The target is heart fatty acid-binding protein from Parachela.

Target sequence: MADITGKYSLESSENFDEYMQSIGVGFLKRKAASALSTAVVDITKTGPDAYVLKTTTTLKTTELPFVLNKEVPETTIDGREVKALFTLDGNILKQKQTGADGFESTIDREFTPTGLIATLYHKNVTAVRKYKKV

Starting minibinder sequence: SYVERQRAVFQRRIAEVLRDLGRARRRLREEGASVDRIEETFTQLLFRPLGVLLDFVARVGLANAQAEVDYVFRLIDEMDPELDEAIAEARQ

Predicted starting complex, target first:
Amino acid sequence: MADITGKYSLESSENFDEYMQSIGVGFLKRKAASALSTAVVDITKTGPDAYVLKTTTTLKTTELPFVLNKEVPETTIDGREVKALFTLDGNILKQKQTGADGFESTIDREFTPTGLIATLYHKNVTAVRKYKKV
Amino acid sequence: SYVERQRAVFQRRIAEVLRDLGRARRRLREEGASVDRIEETFTQLLFRPLGVLLDFVARVGLANAQAEVDYVFRLIDEMDPELDEAIAEARQ
């Protein structure tokens, strides 16, 4: 199993505004997110298949405890209540979000010794966010 | 204390921002502003409360500013439906 634990600092972001718009984030909230563009992802292990995904932006921190192959509740960046299913495929941590009215979004995180590449999918919109391991 | 004095400054500056948002909203309606004009104006007005917040955080540290962070993000959350209403009004 790949070791996904560590701290990762955002280096680049492509098409994330479009992803946020696609999932329903309001115009001004997207502008605020762009202006406050720092992000650190911190993944810690709490058990054999259990982790905490901690995300820290300029002004906010969120924590999401998860267990591989088990659904957990999650609140999305647009405030939507979803179920998140995390699975690990080699060095790729896959997160599937499902919610009311057929909402689906996927976030795949590919881990390397030097960083991670997050690819976010909603409908036909794809965003890529690249992080360096710190 | 220094933190309490800075919080009072924050509160006064946020009150000024709220008055400015009200005036800008009224002016946009009175002039029959275009969608582009409305979006630009609200974007400029978004940066006022953010600037006030960031200045406060710089002075007192993020640990002392959690309530103020929450308040400003709630304000931003409220601005989005106001923007949507303004755009809908302009398009009729």

Nothing here has been made or tested; structures and binding effects alike are computed predictions.

## Mutant 1

Problem: The binder's Ile76, in helix 3, rests against target Lys29. Does I76L improve predicted recognition of the target?

Solution: No, predicted recognition is worse than for the starting design, which stays. Leu76 only grazes target Lys29 and Ala32, and binder Phe73 loses target Leu36. Moving the side chain's branch point probably loosens the fit.

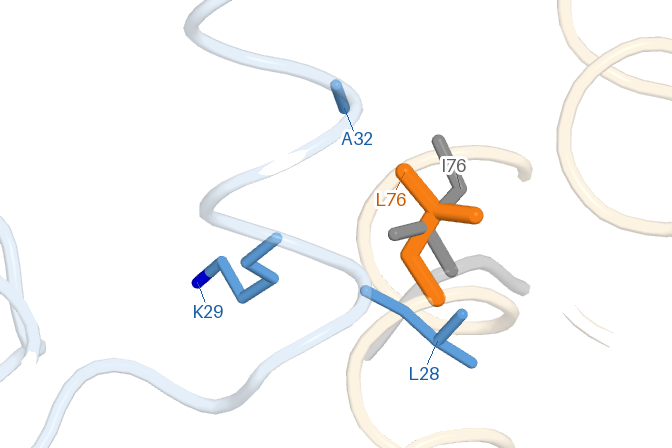
I76L, with the old side chain gray, the new one orange, and target Leu28, Lys29 and Ala32 blue. Dashes in these pictures mark polar contacts in a single prediction; the text counts only contacts that most of the models share.

## Mutant 2

Problem: In binder helix 2, Leu46 touches target Leu28, Lys31 and Ala32, and Phe47 meets target Ala35. Leu54 covers target Leu36 and Leu59, and Val57 grazes the latter. In your view, do L46H, F47I, L54F and V57T make the binder stick better?

Solution: No, predicted binding is far worse, and the edits are dropped. No reliable bound arrangement emerges. Polar histidine may suit its greasy surroundings poorly, but any of the edits could contribute.

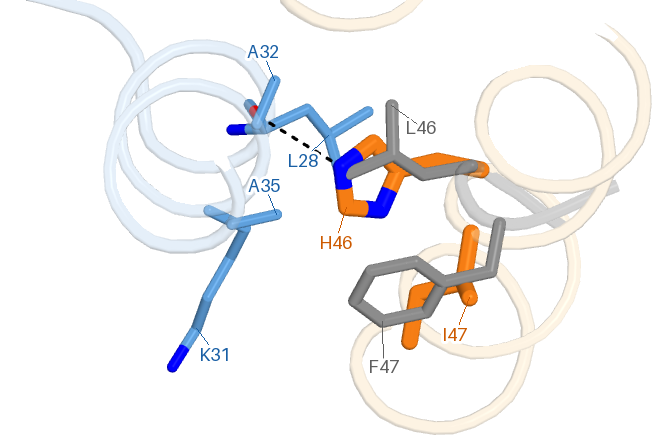
L46H and F47I beside target Leu28, Lys31, Ala32 and Ala35.

## Mutant 3

Problem: Binder Gln11, in helix 1, has no lasting target contact. Would we regret ordering Q11R?

Solution: Not really; predicted binding is about the same, and the edit is not kept. Arginine finds no steady partner either, which probably explains the indifference.

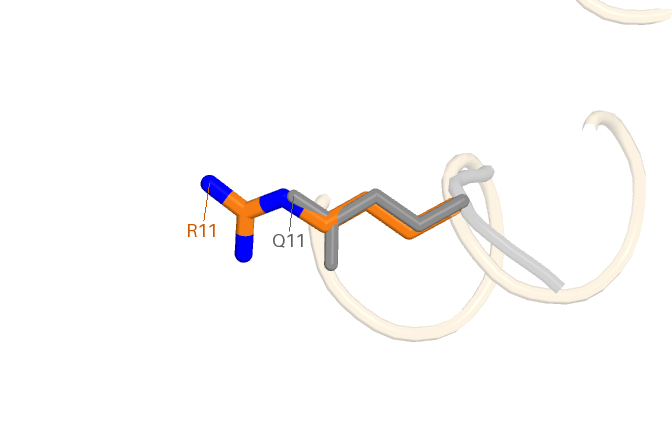
Q11R, with no target residue near enough to draw.

## Mutant 4

Problem: Binder Phe47 meets target Ala35. In helix 3, Leu62 touches target Leu59, Phe73 spans target Leu36, Leu59 and Lys60, and Ile76 meets target Lys29. How would a binder carrying F47I, L62D, F73Y and I76M fare?

Solution: Likely far worse than the best design so far, which stands. Its placement on the target is uncertain. Burying aspartate's charge against target Leu59 is one plausible cost, though it is not isolated.

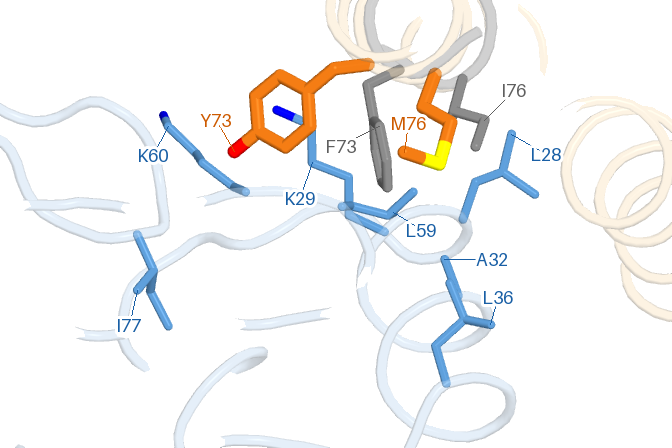
F73Y and I76M among target residues including Lys29, Leu36, Leu59 and Lys60.

## Mutant 5

Problem: In binder helix 3, Val69 brushes target Leu59 and Met79 lies against target Leu28. Are V69P and M79R expected to enhance or reduce affinity?

Solution: They are expected to reduce it greatly, and are discarded. Pro69 still brushes target Leu59, while Arg79 only skims target Leu28. Binder Ile76 gains that leucine, and Phe73 loses target Lys60. Proline may disturb the helix, and arginine may cover a hydrophobic neighbour poorly.

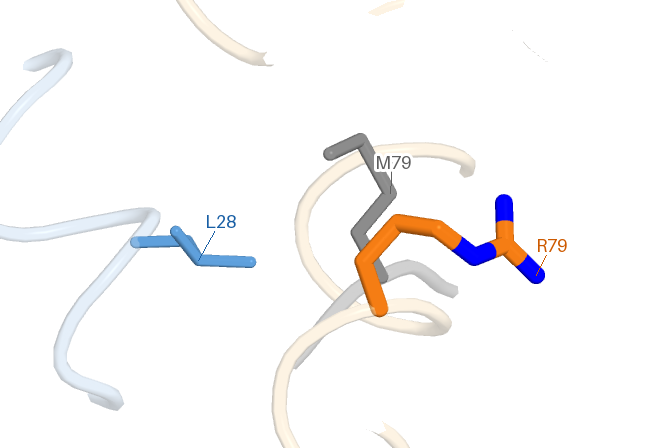
M79R beside target Leu28.

## Mutant 6

Problem: Binder Leu46 touches target Leu28, Lys31 and Ala32; Leu54, target Leu36 and Leu59; Leu62, target Leu59; and Leu83, in helix 3, target Phe27 and Leu28. Do L46I, L54F, L62F and L83F improve recognition?

Solution: No, predicted recognition worsens, so none is retained. The phenylalanines keep the old partners, and those at 54 and 62 add target Thr58. However, Ile46 loses target Lys31, Phe73 loses target Lys60, Met79 loses target Leu28, and binder Asp80 loses its hydrogen bond to target Phe27. Added bulk may unseat the surrounding interface.

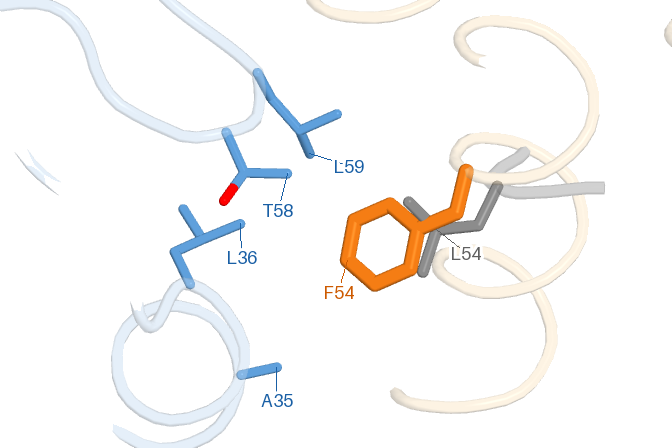
L54F beside target Ala35, Leu36, Thr58 and Leu59.

## Mutant 7

Problem: Binder Leu54 covers target Leu36 and Leu59. Asp80, in helix 3, sits against target Gly26 and Leu28 and hydrogen-bonds to the backbone of target Phe27, Leu28 and Lys29. Would you say L54I and D80N strengthen the grip?

Solution: No, predicted binding is worse, and both are dropped. Ile54 keeps its partners, but Asn80 loses the bond to target Lys29. Binder Phe73 leaves target Leu36 and Lys60, while Ile76 gains target Leu28. Aspartate probably suits the exposed backbone amides at the start of this target helix better than neutral asparagine, although L54I may share the cost.

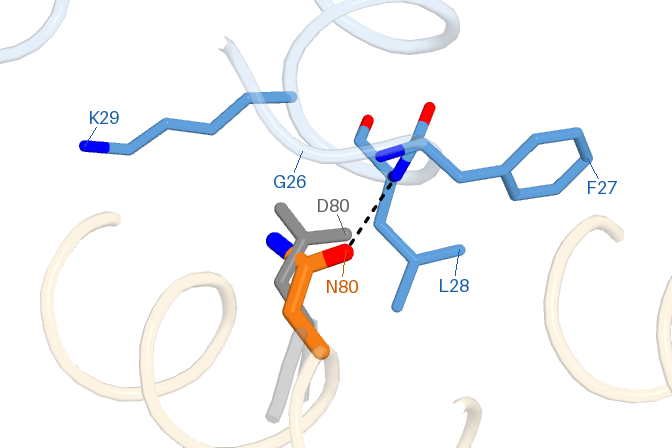
D80N beside target Gly26, Phe27, Leu28 and Lys29.

## Mutant 8

Problem: In binder helix 2, Thr43 grazes target Phe27 and Leu28, Leu46 touches target Leu28, Lys31 and Ala32, and Leu53 meets target Leu59. Binder Leu83 covers target Phe27 and Leu28. Would we regret ordering T43Q, L46I, L53M and L83D?

Solution: Probably; predicted binding gets much worse, and the starting design stays. The complex is too uncertain to read contacts from. Aspartate against a hydrophobic patch is a reasonable suspect among the edits.

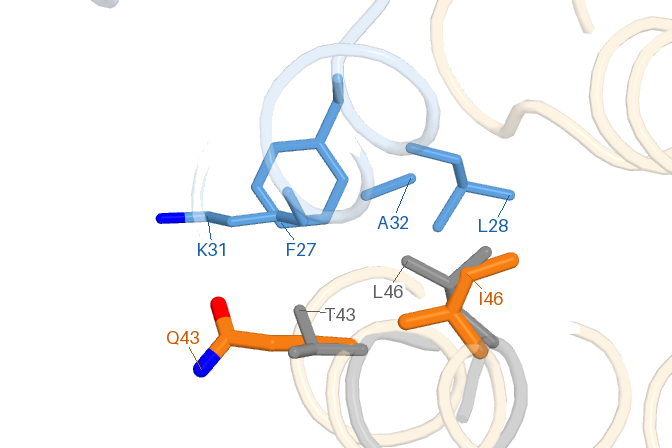
L46I and T43Q beside target Phe27, Leu28, Lys31 and Ala32.

## Mutant 9

Problem: Binder Leu83 lies against target Phe27 and Leu28. Were the binder to carry L83K alone, how would it fare?

Solution: It is predicted to fare worse, so leucine stays. Lys83 merely brushes target Gly26. Binder Phe73 trades target Leu36 and Lys60 for Lys29 and Ala32, and target Leu28 exchanges binder Leu46 for Ile76. Losing a hydrophobic anchor seems to let the binder shift.

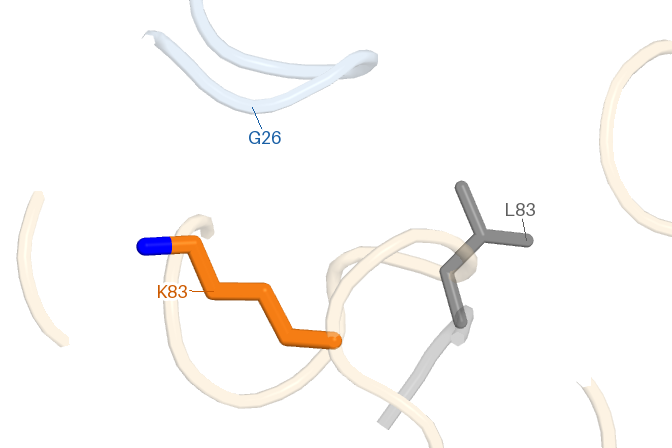
L83K near target Gly26, with the old binder overlaid on the new pose.

## Mutant 10

Problem: Binder Arg25, in helix 1, has no steady target partner. Glu39, in helix 2, touches target Phe27; Phe47, target Ala35; and Phe73, target Leu36, Leu59 and Lys60. Should R25A, E39K, F47Y and F73L raise or lower affinity?

Solution: They are expected to do neither, and are not adopted. Lys39 still touches target Phe27, Tyr47 skims target Lys31 and Ala35, and Leu73 only grazes target Leu59. Either the phenylalanine contacts are dispensable, or gains and losses cancel.

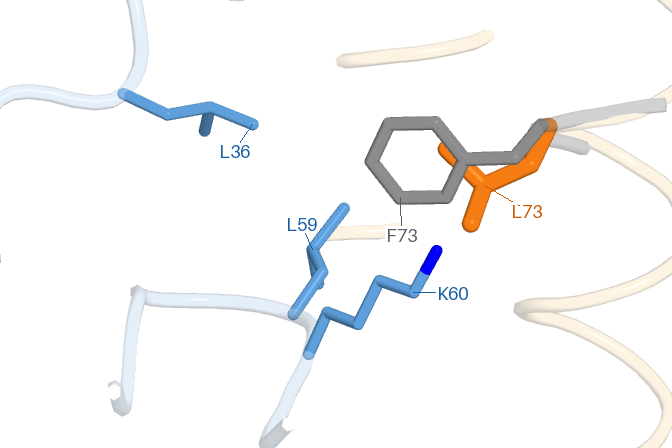
F73L beside target Leu36, Leu59 and Lys60.

## Mutant 11

Problem: Binder Leu54 touches target Leu36 and Leu59, while Asp77, in helix 3, lies against target Lys29 and forms a salt bridge with it. Do L54I and D77F improve recognition?

Solution: No, modelled recognition worsens, and neither is kept. Phe77 touches target Lys29 without pairing its charge, and Ile54 retains only a glancing contact with target Leu59. Binder Ile76 gains target Leu28, and Phe73 loses target Lys60. Both the missing salt bridge and looser packing may matter.

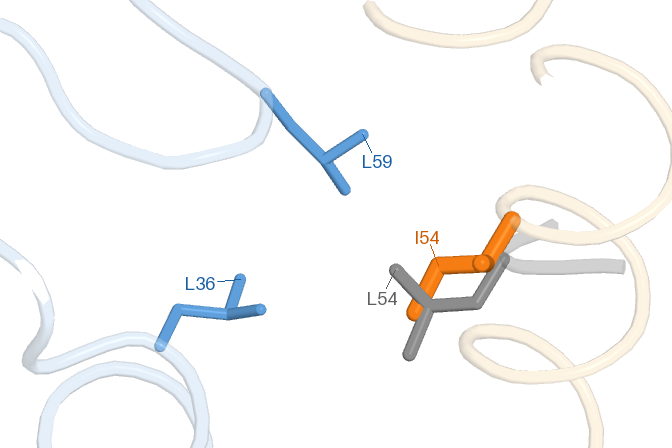
L54I beside target Leu36 and Leu59.

## Mutant 12

Problem: Binder Leu83 covers target Phe27 and Leu28. Do you think L83S makes the binder stick better?

Solution: No, predicted binding is worse, and leucine remains. Ser83 holds no lasting contact. Binder Phe73 loses target Leu36 and Lys60, and Asp80 gains packing against target Phe27. Target Leu28 exchanges binder Met79 for Ile76 and Pro81. Since serine and lysine each do worse alone, this position apparently needs a hydrophobic side chain.

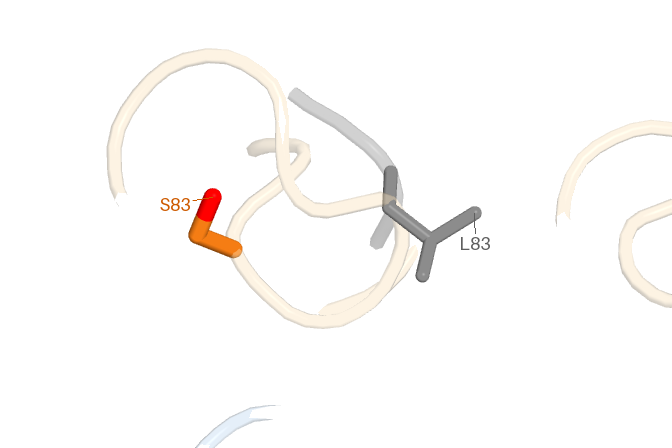
L83S, with the old binder overlaid on the new pose and no target residue near enough to draw.

## Mutant 13

Problem: Binder Leu46 touches target Leu28, Lys31 and Ala32; Leu50, also in helix 2, target Ala32; Phe73, target Leu36, Leu59 and Lys60; and Leu83, target Phe27 and Leu28. Would ordering L46E, L50I, F73W and L83K bring regret?

Solution: Probably; predicted binding falls sharply, and the set is rejected. No dependable binding geometry emerges. L83K is already unfavorable alone, and burying glutamate at 46 may compound it.

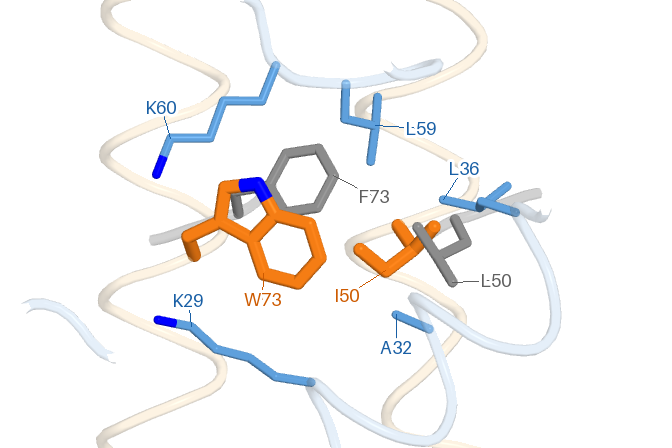
F73W and L50I beside target Lys29, Ala32, Leu36, Leu59 and Lys60.

## Mutant 14

Problem: Binder Glu39 touches target Phe27, while Glu82, in helix 3, has no steady target contact. With E39K and E82L, how would the binder fare?

Solution: It is predicted to fare better, and becomes the best design so far. Lys39 keeps target Phe27, Leu82 finds no lasting partner, and binder Leu54 loses target Leu36. These contacts do not explain the gain; reduced negative charge might, but neither edit can be credited alone.

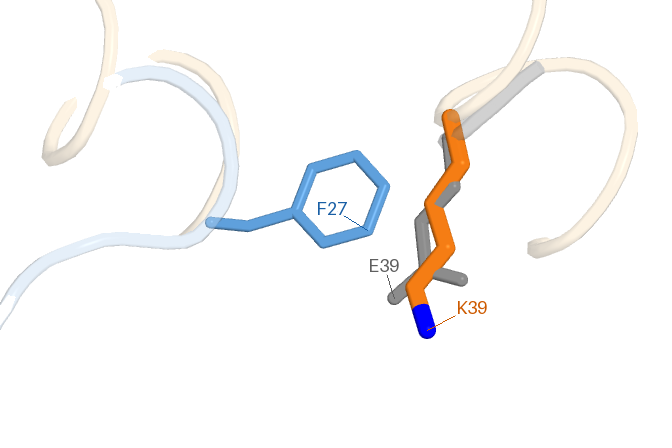
E39K beside target Phe27.

## Mutant 15

Problem: Binder Pro81, in helix 3, makes no lasting target contact. Is P81D expected to enhance or reduce affinity?

Solution: It is expected to enhance it, and is carried forward with E39K and E82L. Asp81 has no steady partner either. Target Leu36 regains binder Leu54 but loses Phe73, and binder Phe47 loses target Ala35. Removing proline may relax the helix beside binder Asp80.

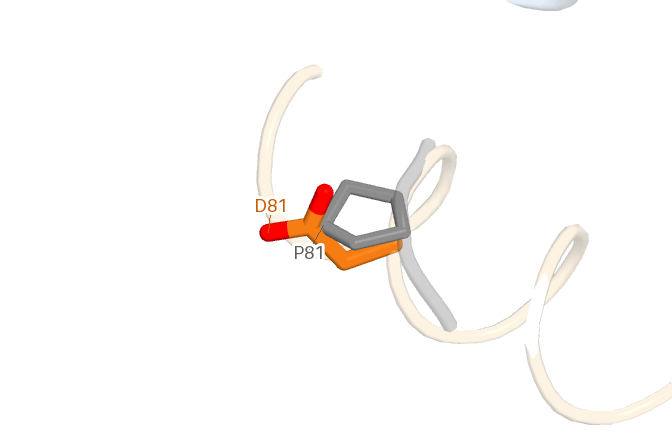
P81D, with no target residue close enough to show.

## Mutant 16

Problem: Binder Glu40, in helix 2, does not steadily touch the target. Does E40A confer improved recognition?

Solution: No; predicted recognition is essentially unaffected, and the best design so far stands. Ala40 also lacks a steady contact, so this side chain probably matters little.

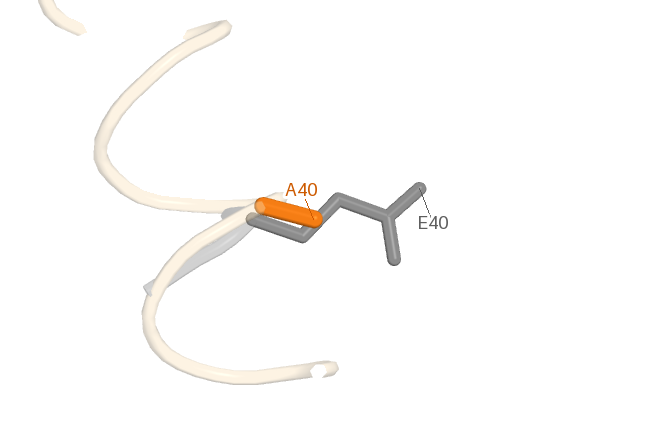
E40A, with no target residue in drawing range.

## Mutant 17

Problem: Binder Leu46 touches target Leu28, Lys31 and Ala32. Binder Gln11, Glu40 and Val52, the last also in helix 2, have no lasting target contacts. What is your view: do Q11R, E40A, L46M and V52I improve the hold?

Solution: Yes, predicted binding improves, and all are kept. Met46 retains leucine's partners, while the other new residues make no steady contact. Binder Phe47 gains target Lys31 and Ala35, Leu50 gains target Leu36, and Met79 loses target Leu28. Flexible methionine may let helix 2 settle more closely. Q11R and E40A are each neutral alone, but V52I or the combination could contribute.

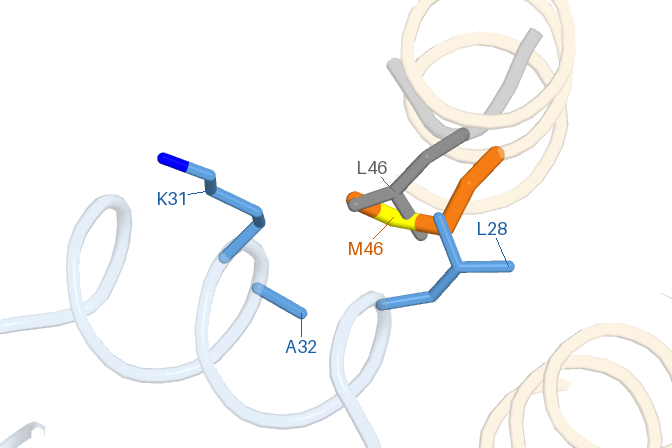
L46M beside target Leu28, Lys31 and Ala32.

## Mutant 18

Problem: Binder Gly51, in helix 2, has no steady target partner. Is G51R an order we would regret?

Solution: Not really; predicted binding is about unchanged, and glycine stays. Arginine generally favors helices more than glycine, but it makes no lasting target contact here, which may be why little changes.

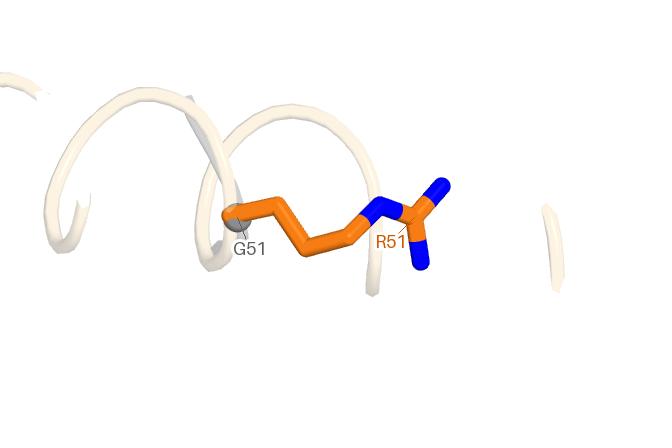
G51R, with no target residue near enough to show.

## What the target wants

The best design overall is mutant 17, carrying Q11R, E39K, E40A, L46M, V52I, P81D and E82L. It is predicted to bind far better than the start, with a confidently modelled interface.

Final sequence: SYVERQRAVFRRRIAEVLRDLGRARRRLREEGASVDRIKATFTQLMFRPLGILLDFVARVGLANAQAEVDYVFRLIDEMDDLLDEAIAEARQ

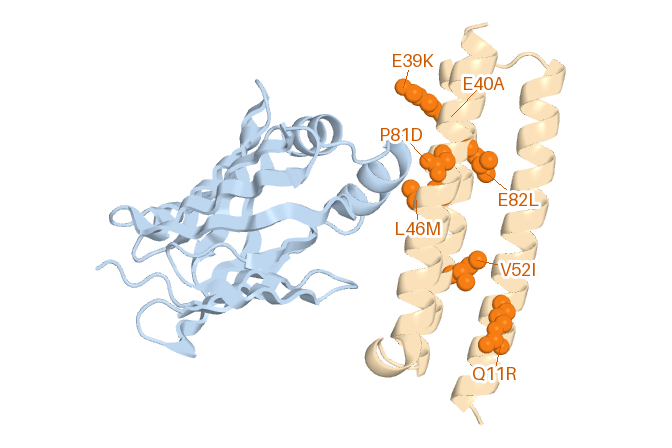
The final complex, with the target pale blue, the binder pale orange, and side chains that differ from the start as orange spheres.

The predictions favor hydrophobic cover for the target helix from Phe27 to Ala35, supplied by binder Phe42, Met46, Phe47, Leu50, Ile76 and Leu83. Single edits support isoleucine over leucine at 76, and leucine over lysine or serine at 83. Binder Leu50, Leu54, Leu62, Val69 and Phe73 extend that cover to the target's loop residues Leu36, Leu59 and Lys60.

They also favor aspartate at binder positions 77 and 80, pairing with target Lys29 and the backbone of target Phe27 to Lys29 respectively, although both are replaced only alongside L54I. At the margins, they prefer binder Lys39 together with Leu82, and aspartate over proline at 81.

On the evidence of combined edits, the predictions disfavor charged or polar residues in the hydrophobic face, a new helical proline, and several added aromatic rings at once. They reward preserving the central contacts while adjusting the residues around them.